# Side-chain chemistry at a nanobody interface with ClpS

A protein surface that mixes acidic, basic and hydrophobic groups poses a difficult problem: a binder must cover the nonpolar patches while replacing the water it strips from the charges. The site examined here, a largely helical face of the ATP-dependent Clp protease adaptor ClpS from an Acidobacteriota bacterium, was of this kind. All structures and changes in binding described were computed, and none was measured.

The target sequence was: MSSAVVLPELGEEVFEGEEFRDEKEKLYYVILLNDEDHTYDYVIEMLVDLFGFDEGKAYDHTVEVDKKGHSRLVTLPLAQAERKRDQIHAYGADWRLERSQGAMAALVEPVE

The starting nanobody (VHH) was: EVQLVESGGGLVQAGGSLRLSCVASGITDGLITMAWYRQPPGNERDWVATIGVLSTKYADSVKGRFTVSRDNAKNTLYLQMNSLEPEDTATYYCWDDDRDIWGQGTLVTVSS

Residues were numbered sequentially along each chain, without an antibody scheme. In the binder's CDR1, I32 rested against target F51, and T33 hydrogen-bonded to target K84. CDR2 gathered around target D49, while the aspartates of CDR3 paired with target R83 and K84. Each trial applied script-chosen substitutions to the template, the best design up to that point.

## The CDR1 and CDR2 contacts

Trial 1 combined T to I at position 33 with V to L at position 53, and predicted affinity decreased sharply. T33 had offered a hydroxyl to target K84, which isoleucine could not do, and V53 had fitted against target V48 and D49. The variant could not be placed reliably, so its new contacts were unknown.

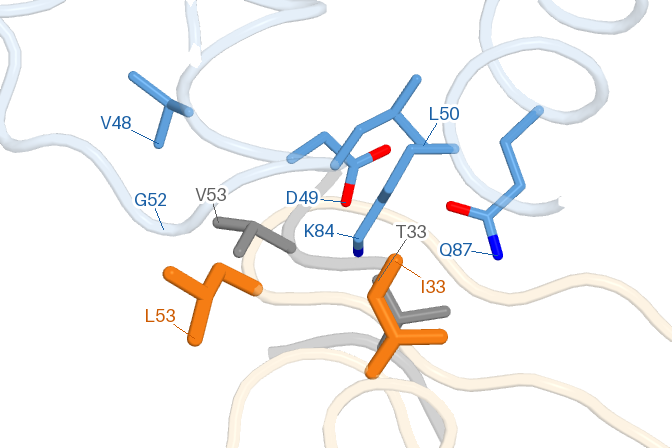
T to I at position 33 and V to L at position 53, with old side chains gray, new ones orange, and target residues, including D49 and K84, blue. Dashes in these pictures mark polar contacts in a single prediction; the discussion ignores those that don't recur across predictions.

In trial 2, I to L at position 32 and L to R at position 54 left predicted affinity about the same. L32 still lay against target F51. R54 traded packing on target E45 and D49 for a salt bridge to target E55, while T33 lost its hydrogen bond and CDR3 gained contacts with target Q87. Gains and losses may have cancelled, and the template was retained.

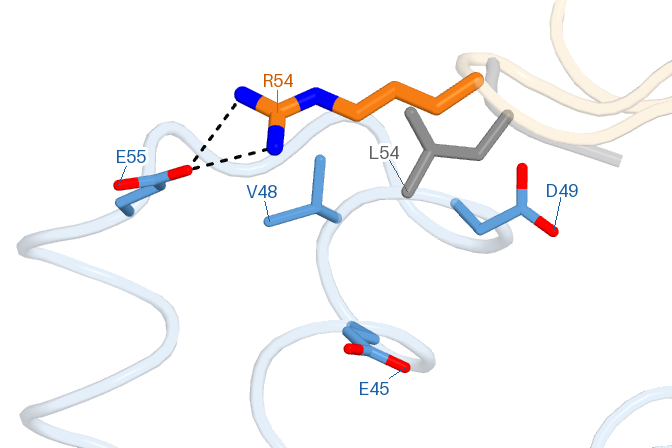
L to R at position 54, beside target E45, V48, D49 and E55.

## Around target D49, R83 and K84

Trial 3, D to Q at both positions 97 and 100, brought a large decrease in predicted affinity. Both aspartates had formed salt bridges with target R83, and D97 also with target K84. No dependable complex emerged, plausibly because neutral amides could not complement this basic patch.

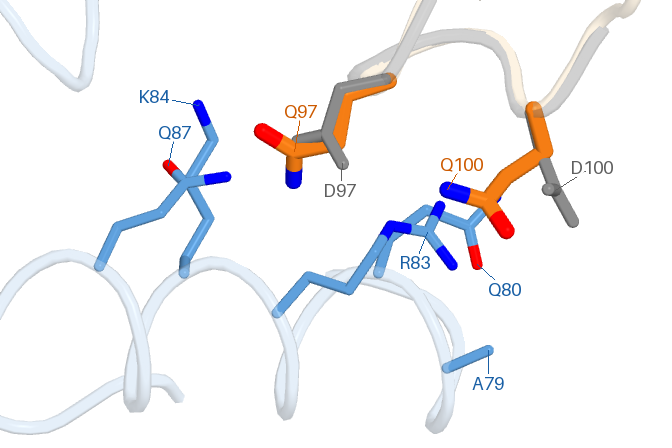
D to Q at positions 97 and 100, overlaid on the template's pose near target R83 and K84.

With T to I at position 33 and L to F at position 54, trial 4 also decreased predicted affinity greatly. The hydroxyl facing target K84 was again removed, and a rigid ring replaced the leucine lying along target E45, V48 and D49. The binding geometry was uncertain, although the recurrence of I33 cast suspicion on it.

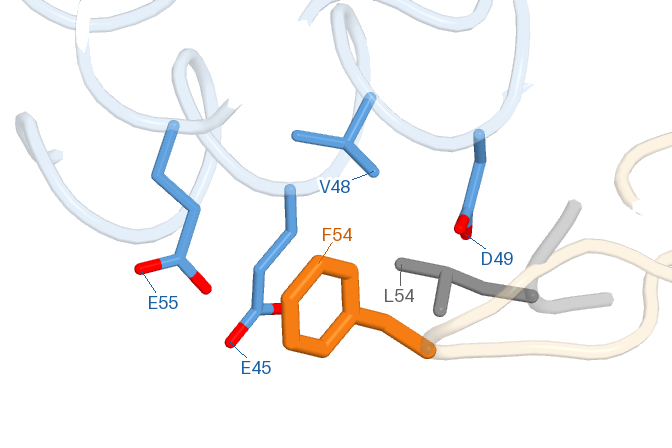
L to F at position 54, with target E45, V48 and D49.

Trial 5 paired V to L at position 53 with D to Y at position 98, and predicted affinity decreased. L53 kept its backbone hydrogen bonds to target D49 but lost valine's packing there and on target V48. Y98 reached target L76 at the expense of the salt bridge to target K84. Either loss could have been responsible.

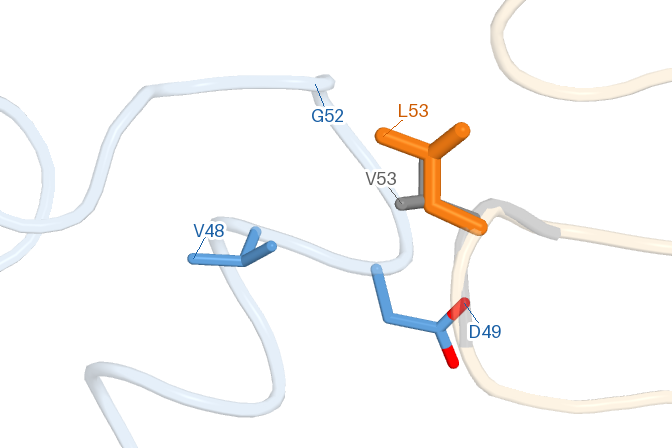
V to L at position 53, near target V48, D49 and G52.

G to N at position 52 and D to Q at position 100, in trial 6, decreased predicted affinity steeply. Binder G52 had only grazed target D49, whereas D100 had engaged target Q80 and R83. Without a trustworthy structure, a poor fit of asparagine could not be distinguished from the loss of charge.

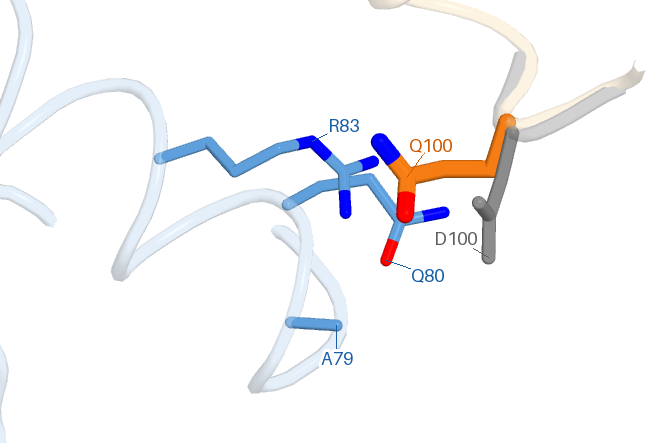
D to Q at position 100, overlaid on the template's pose beside target Q80 and R83.

Trial 7 introduced T to V at position 33 and S to R at position 55, with a decrease in predicted affinity. V33 touched target L50 but could not hydrogen-bond to target K84. R55 gained packing and hydrogen bonds with target Y91, while serine's side-chain bond to target D49 disappeared. The new contacts apparently did not repay the removal of the hydroxyls.

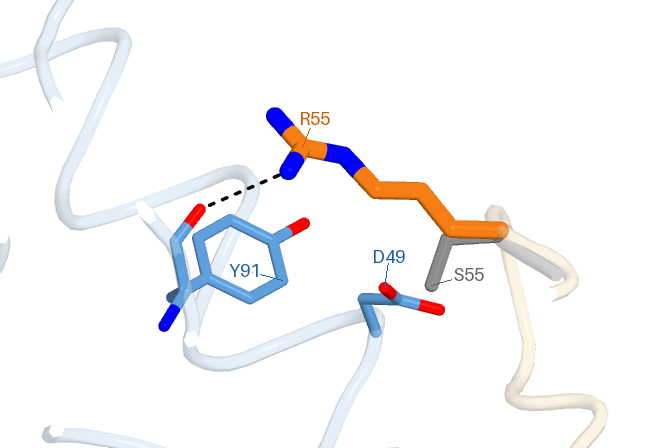
S to R at position 55, with target D49 and Y91.

In trial 8, W to Q at position 95 and D to E at position 98 increased predicted affinity. W95 had leaned on target R83, which Q95 scarcely reached. E98 preserved the salt bridge to target K84 and also packed against it, and T33 gained a hydrogen bond to the backbone of target L50. The longer acid may have suited the lysine better, although removing the bulky tryptophan could also have helped. This variant became the template.

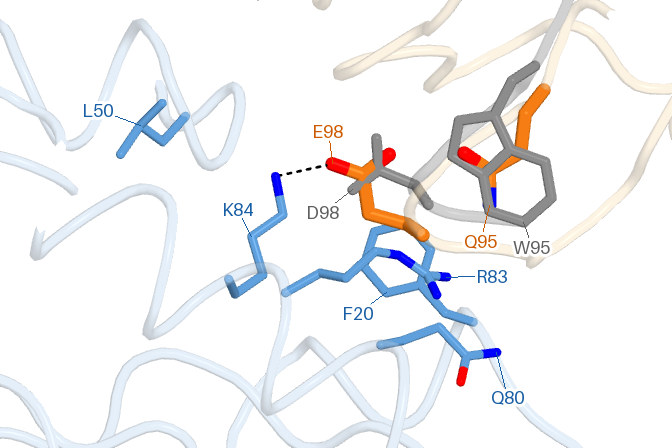
W to Q at position 95 and D to E at position 98, near target Q80, R83 and K84.

L to Y at position 54 and D to N at position 97 followed in trial 9, and predicted affinity decreased relative to the new template. Y54 kept leucine's contacts and added a hydrogen bond to target E55. N97 still bonded to target Q87 but left target R83 and K84 for the backbone of target L50. The binder shifted, and CDR1 lost its hold on target F51 and K84, suggesting that the charge at position 97 had helped to orient it.

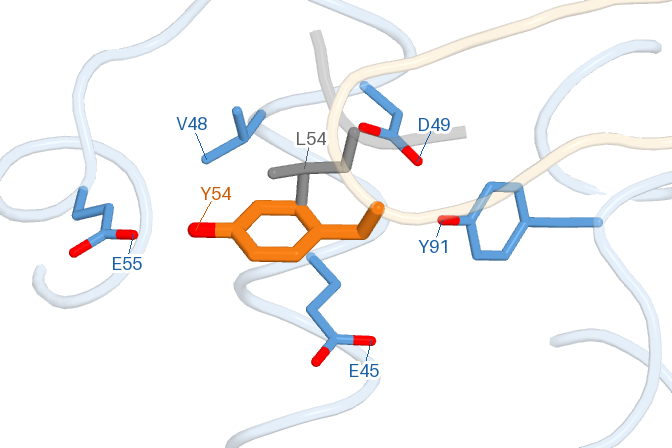
L to Y at position 54, with target E45, D49 and E55.

## Binder position 52 and the surrounding loops

Trial 10, G to A at position 52 with R to H at position 99, gave an increase in predicted affinity. Alanine settled against target D49, while H99, like the arginine before it, only brushed target Q80. T33 lost its bond to target L50, and V53 its packing on target V48. The added methyl group offered the more visible explanation, but its effect was not isolated. Both substitutions were carried into the template.

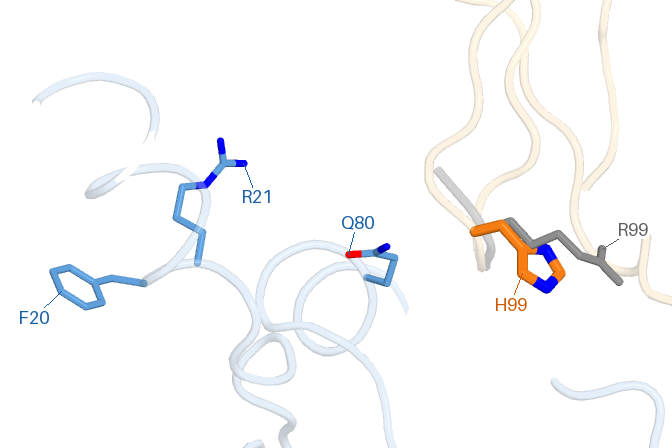
R to H at position 99, near target F20, R21 and Q80.

When trial 11 introduced A to V at position 52 and L to R at position 54, predicted affinity decreased sharply. Both original residues had packed against target D49, and the variant had no well-defined placement. Because R54 had been tolerated in trial 2, valine was the likelier cause, though the background differed.

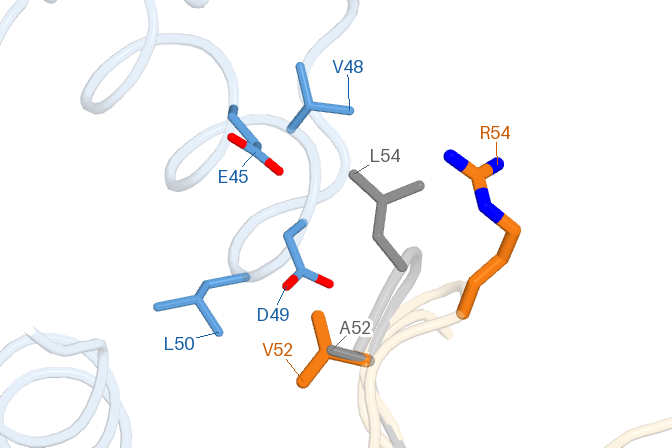
A to V at position 52 and L to R at position 54, overlaid on the template's pose near target D49 and L50.

Trial 12 joined T to F at position 33 with D to N at position 97, and the decrease in predicted affinity was large. F33 lay against target L50 and Q87 instead of bonding to target K84. N97 kept aspartate's hydrogen bonds but not its salt bridge to target R83. Nonpolar contact seemed a poor exchange for polar links to these basic residues.

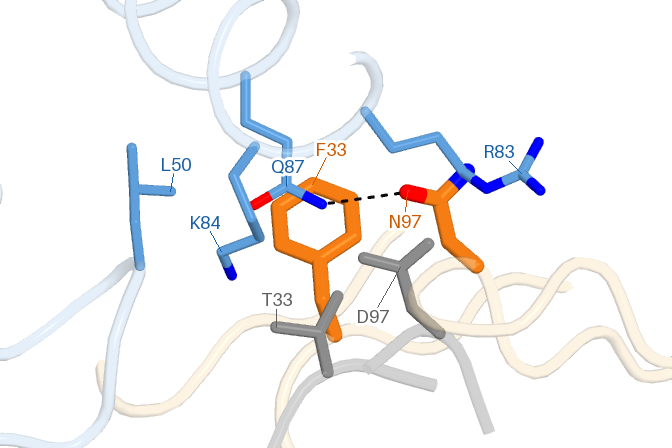
T to F at position 33 and D to N at position 97, with target L50, R83, K84 and Q87.

S to Y at position 55 and D to E at position 100 greatly decreased predicted affinity in trial 13. S55 had hydrogen-bonded to target D49, and D100 had paired with target R83; their replacements could not be located with confidence. Since charge was conserved, size or reach probably mattered at one or both positions.

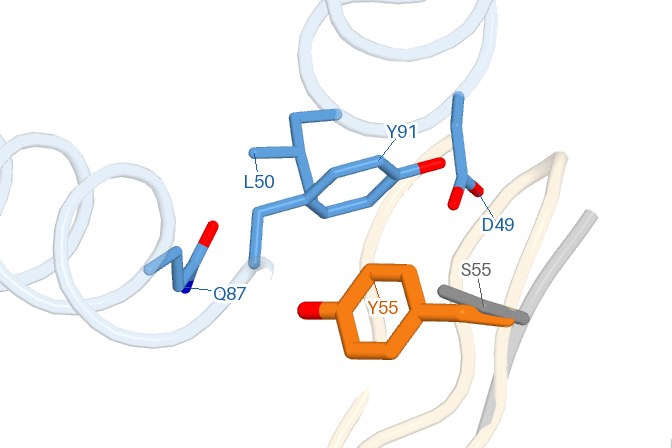
S to Y at position 55, overlaid on the template's pose beside target D49 and Y91.

In trial 14, V to P at position 53 and H to K at position 99 caused another steep decrease in predicted affinity. H99 had been peripheral, but the backbone of V53 had hydrogen-bonded to target D49. Proline's lack of an amide hydrogen was a plausible cause, although no reliable structure was available to support this.

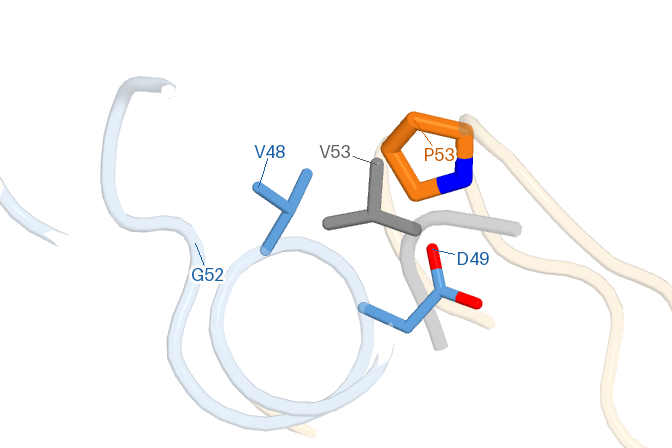
V to P at position 53, near target V48, D49 and G52.

## The target segment from D49 to G52

Trial 15 combined I to N at position 32 with K to G at position 57, and predicted affinity decreased markedly. I32 had covered target F51 and G52, and K57 had bonded to the backbone of target A90. The complex was poorly defined, perhaps because asparagine was too polar for that patch or because glycine could not replace the lysine's bond.

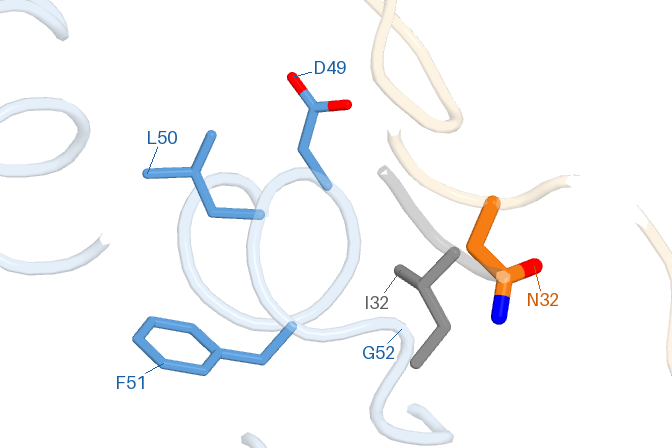
I to N at position 32, beside target F51 and G52.

After I to M at position 32 and D to V at position 100, in trial 16, predicted affinity again decreased greatly. No convincing arrangement was found. Methionine remained a hydrophobic partner for target F51, whereas valine could not form a salt bridge with target R83, making position 100 the stronger suspect.

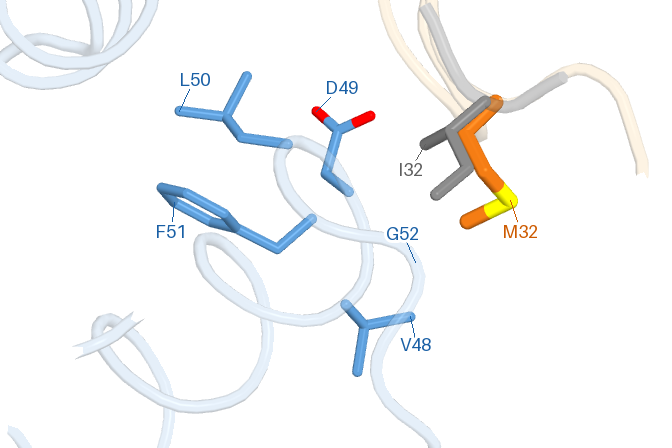
I to M at position 32, overlaid on the template's pose near target F51 and G52.

Trial 17, A to M at position 52 with L to R at position 54, left predicted affinity essentially unchanged, and the template stood. M52 packed against target D49 and L50, while R54 kept only the backbone bond to target D49. This variant differed from that of trial 11 solely at position 52, where methionine was therefore much better tolerated than valine. A flexible chain may have fitted where branching next to the backbone could not.

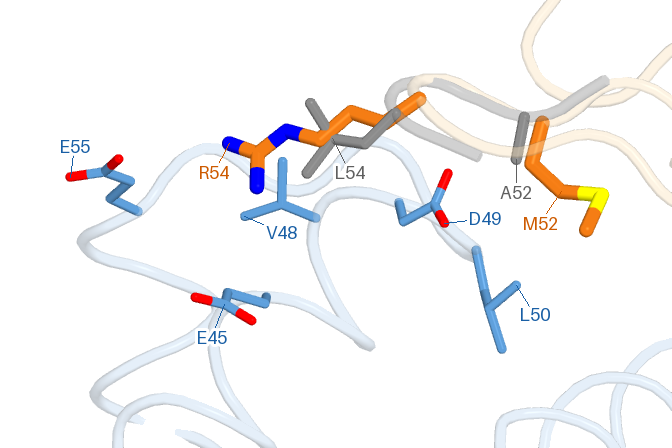
A to M at position 52 and L to R at position 54, with target D49, L50 and E55.

In trial 18, A to Y at position 52 and D to A at position 100 decreased predicted affinity sharply. Y52 spread across target D49, L50 and Q87, but K57 lost its bond to target A90. A100 made no lasting contact in place of those with target Q80 and R83. The missing salt bridge probably contributed, though a cost from the ring could not be excluded.

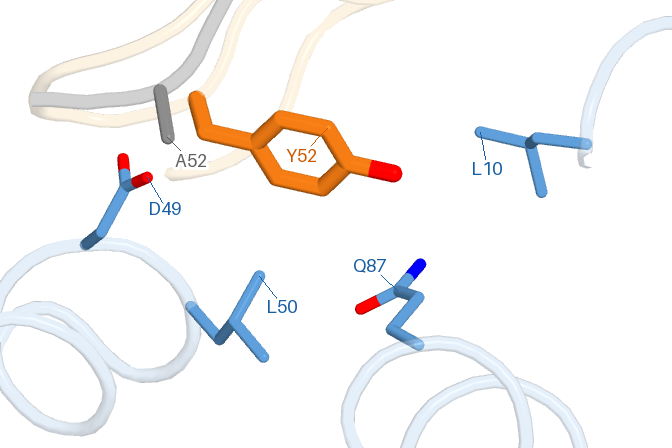
A to Y at position 52, near target D49, L50 and Q87.

## The interface as a whole

The best design came from trial 10, with a large increase in predicted affinity over the start. It carried G to A at position 52, W to Q at position 95, D to E at position 98 and R to H at position 99, and its interface was modelled with confidence.

Its sequence was: EVQLVESGGGLVQAGGSLRLSCVASGITDGLITMAWYRQPPGNERDWVATIAVLSTKYADSVKGRFTVSRDNAKNTLYLQMNSLEPEDTATYYCQDDEHDIWGQGTLVTVSS

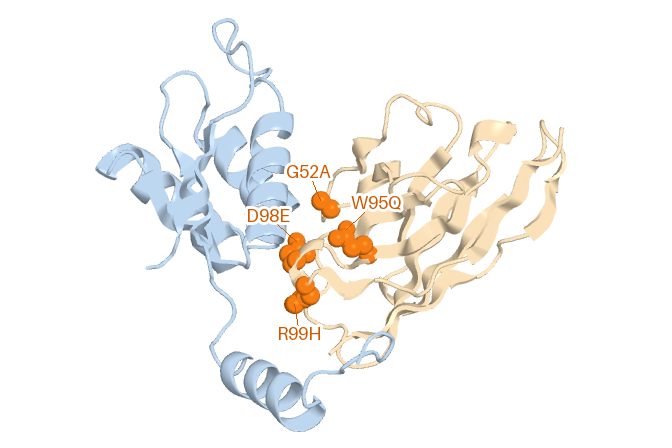
The final complex, with the target pale blue, the binder pale orange and side chains differing from the start as orange spheres.

Because substitutions came in pairs, most preferences remained inferences. The predictions favored an acidic CDR3, with D97 and D100 facing target R83, and E98, introduced alongside Q95, facing target K84. Around target D49, they favored backbone hydrogen bonds from binder positions 53 to 55, with valine at 53, serine at 55 and alanine at 52, the last introduced alongside H99. Methionine at 52 and arginine at 54 were tolerated together. A hydrophobic residue at binder position 32 against target F51, the T33 hydroxyl toward target K84, and K57 toward target A90 completed the interface.

The predictions disfavored every variant that replaced D97 or D100, even with glutamate at 100, as well as those with a nonpolar residue at 33, valine at 52, leucine or proline at 53, or a bulky residue at 55. Overall, they favored modest additions of packing that left the salt bridges and the hydrogen bonds around target D49 in place.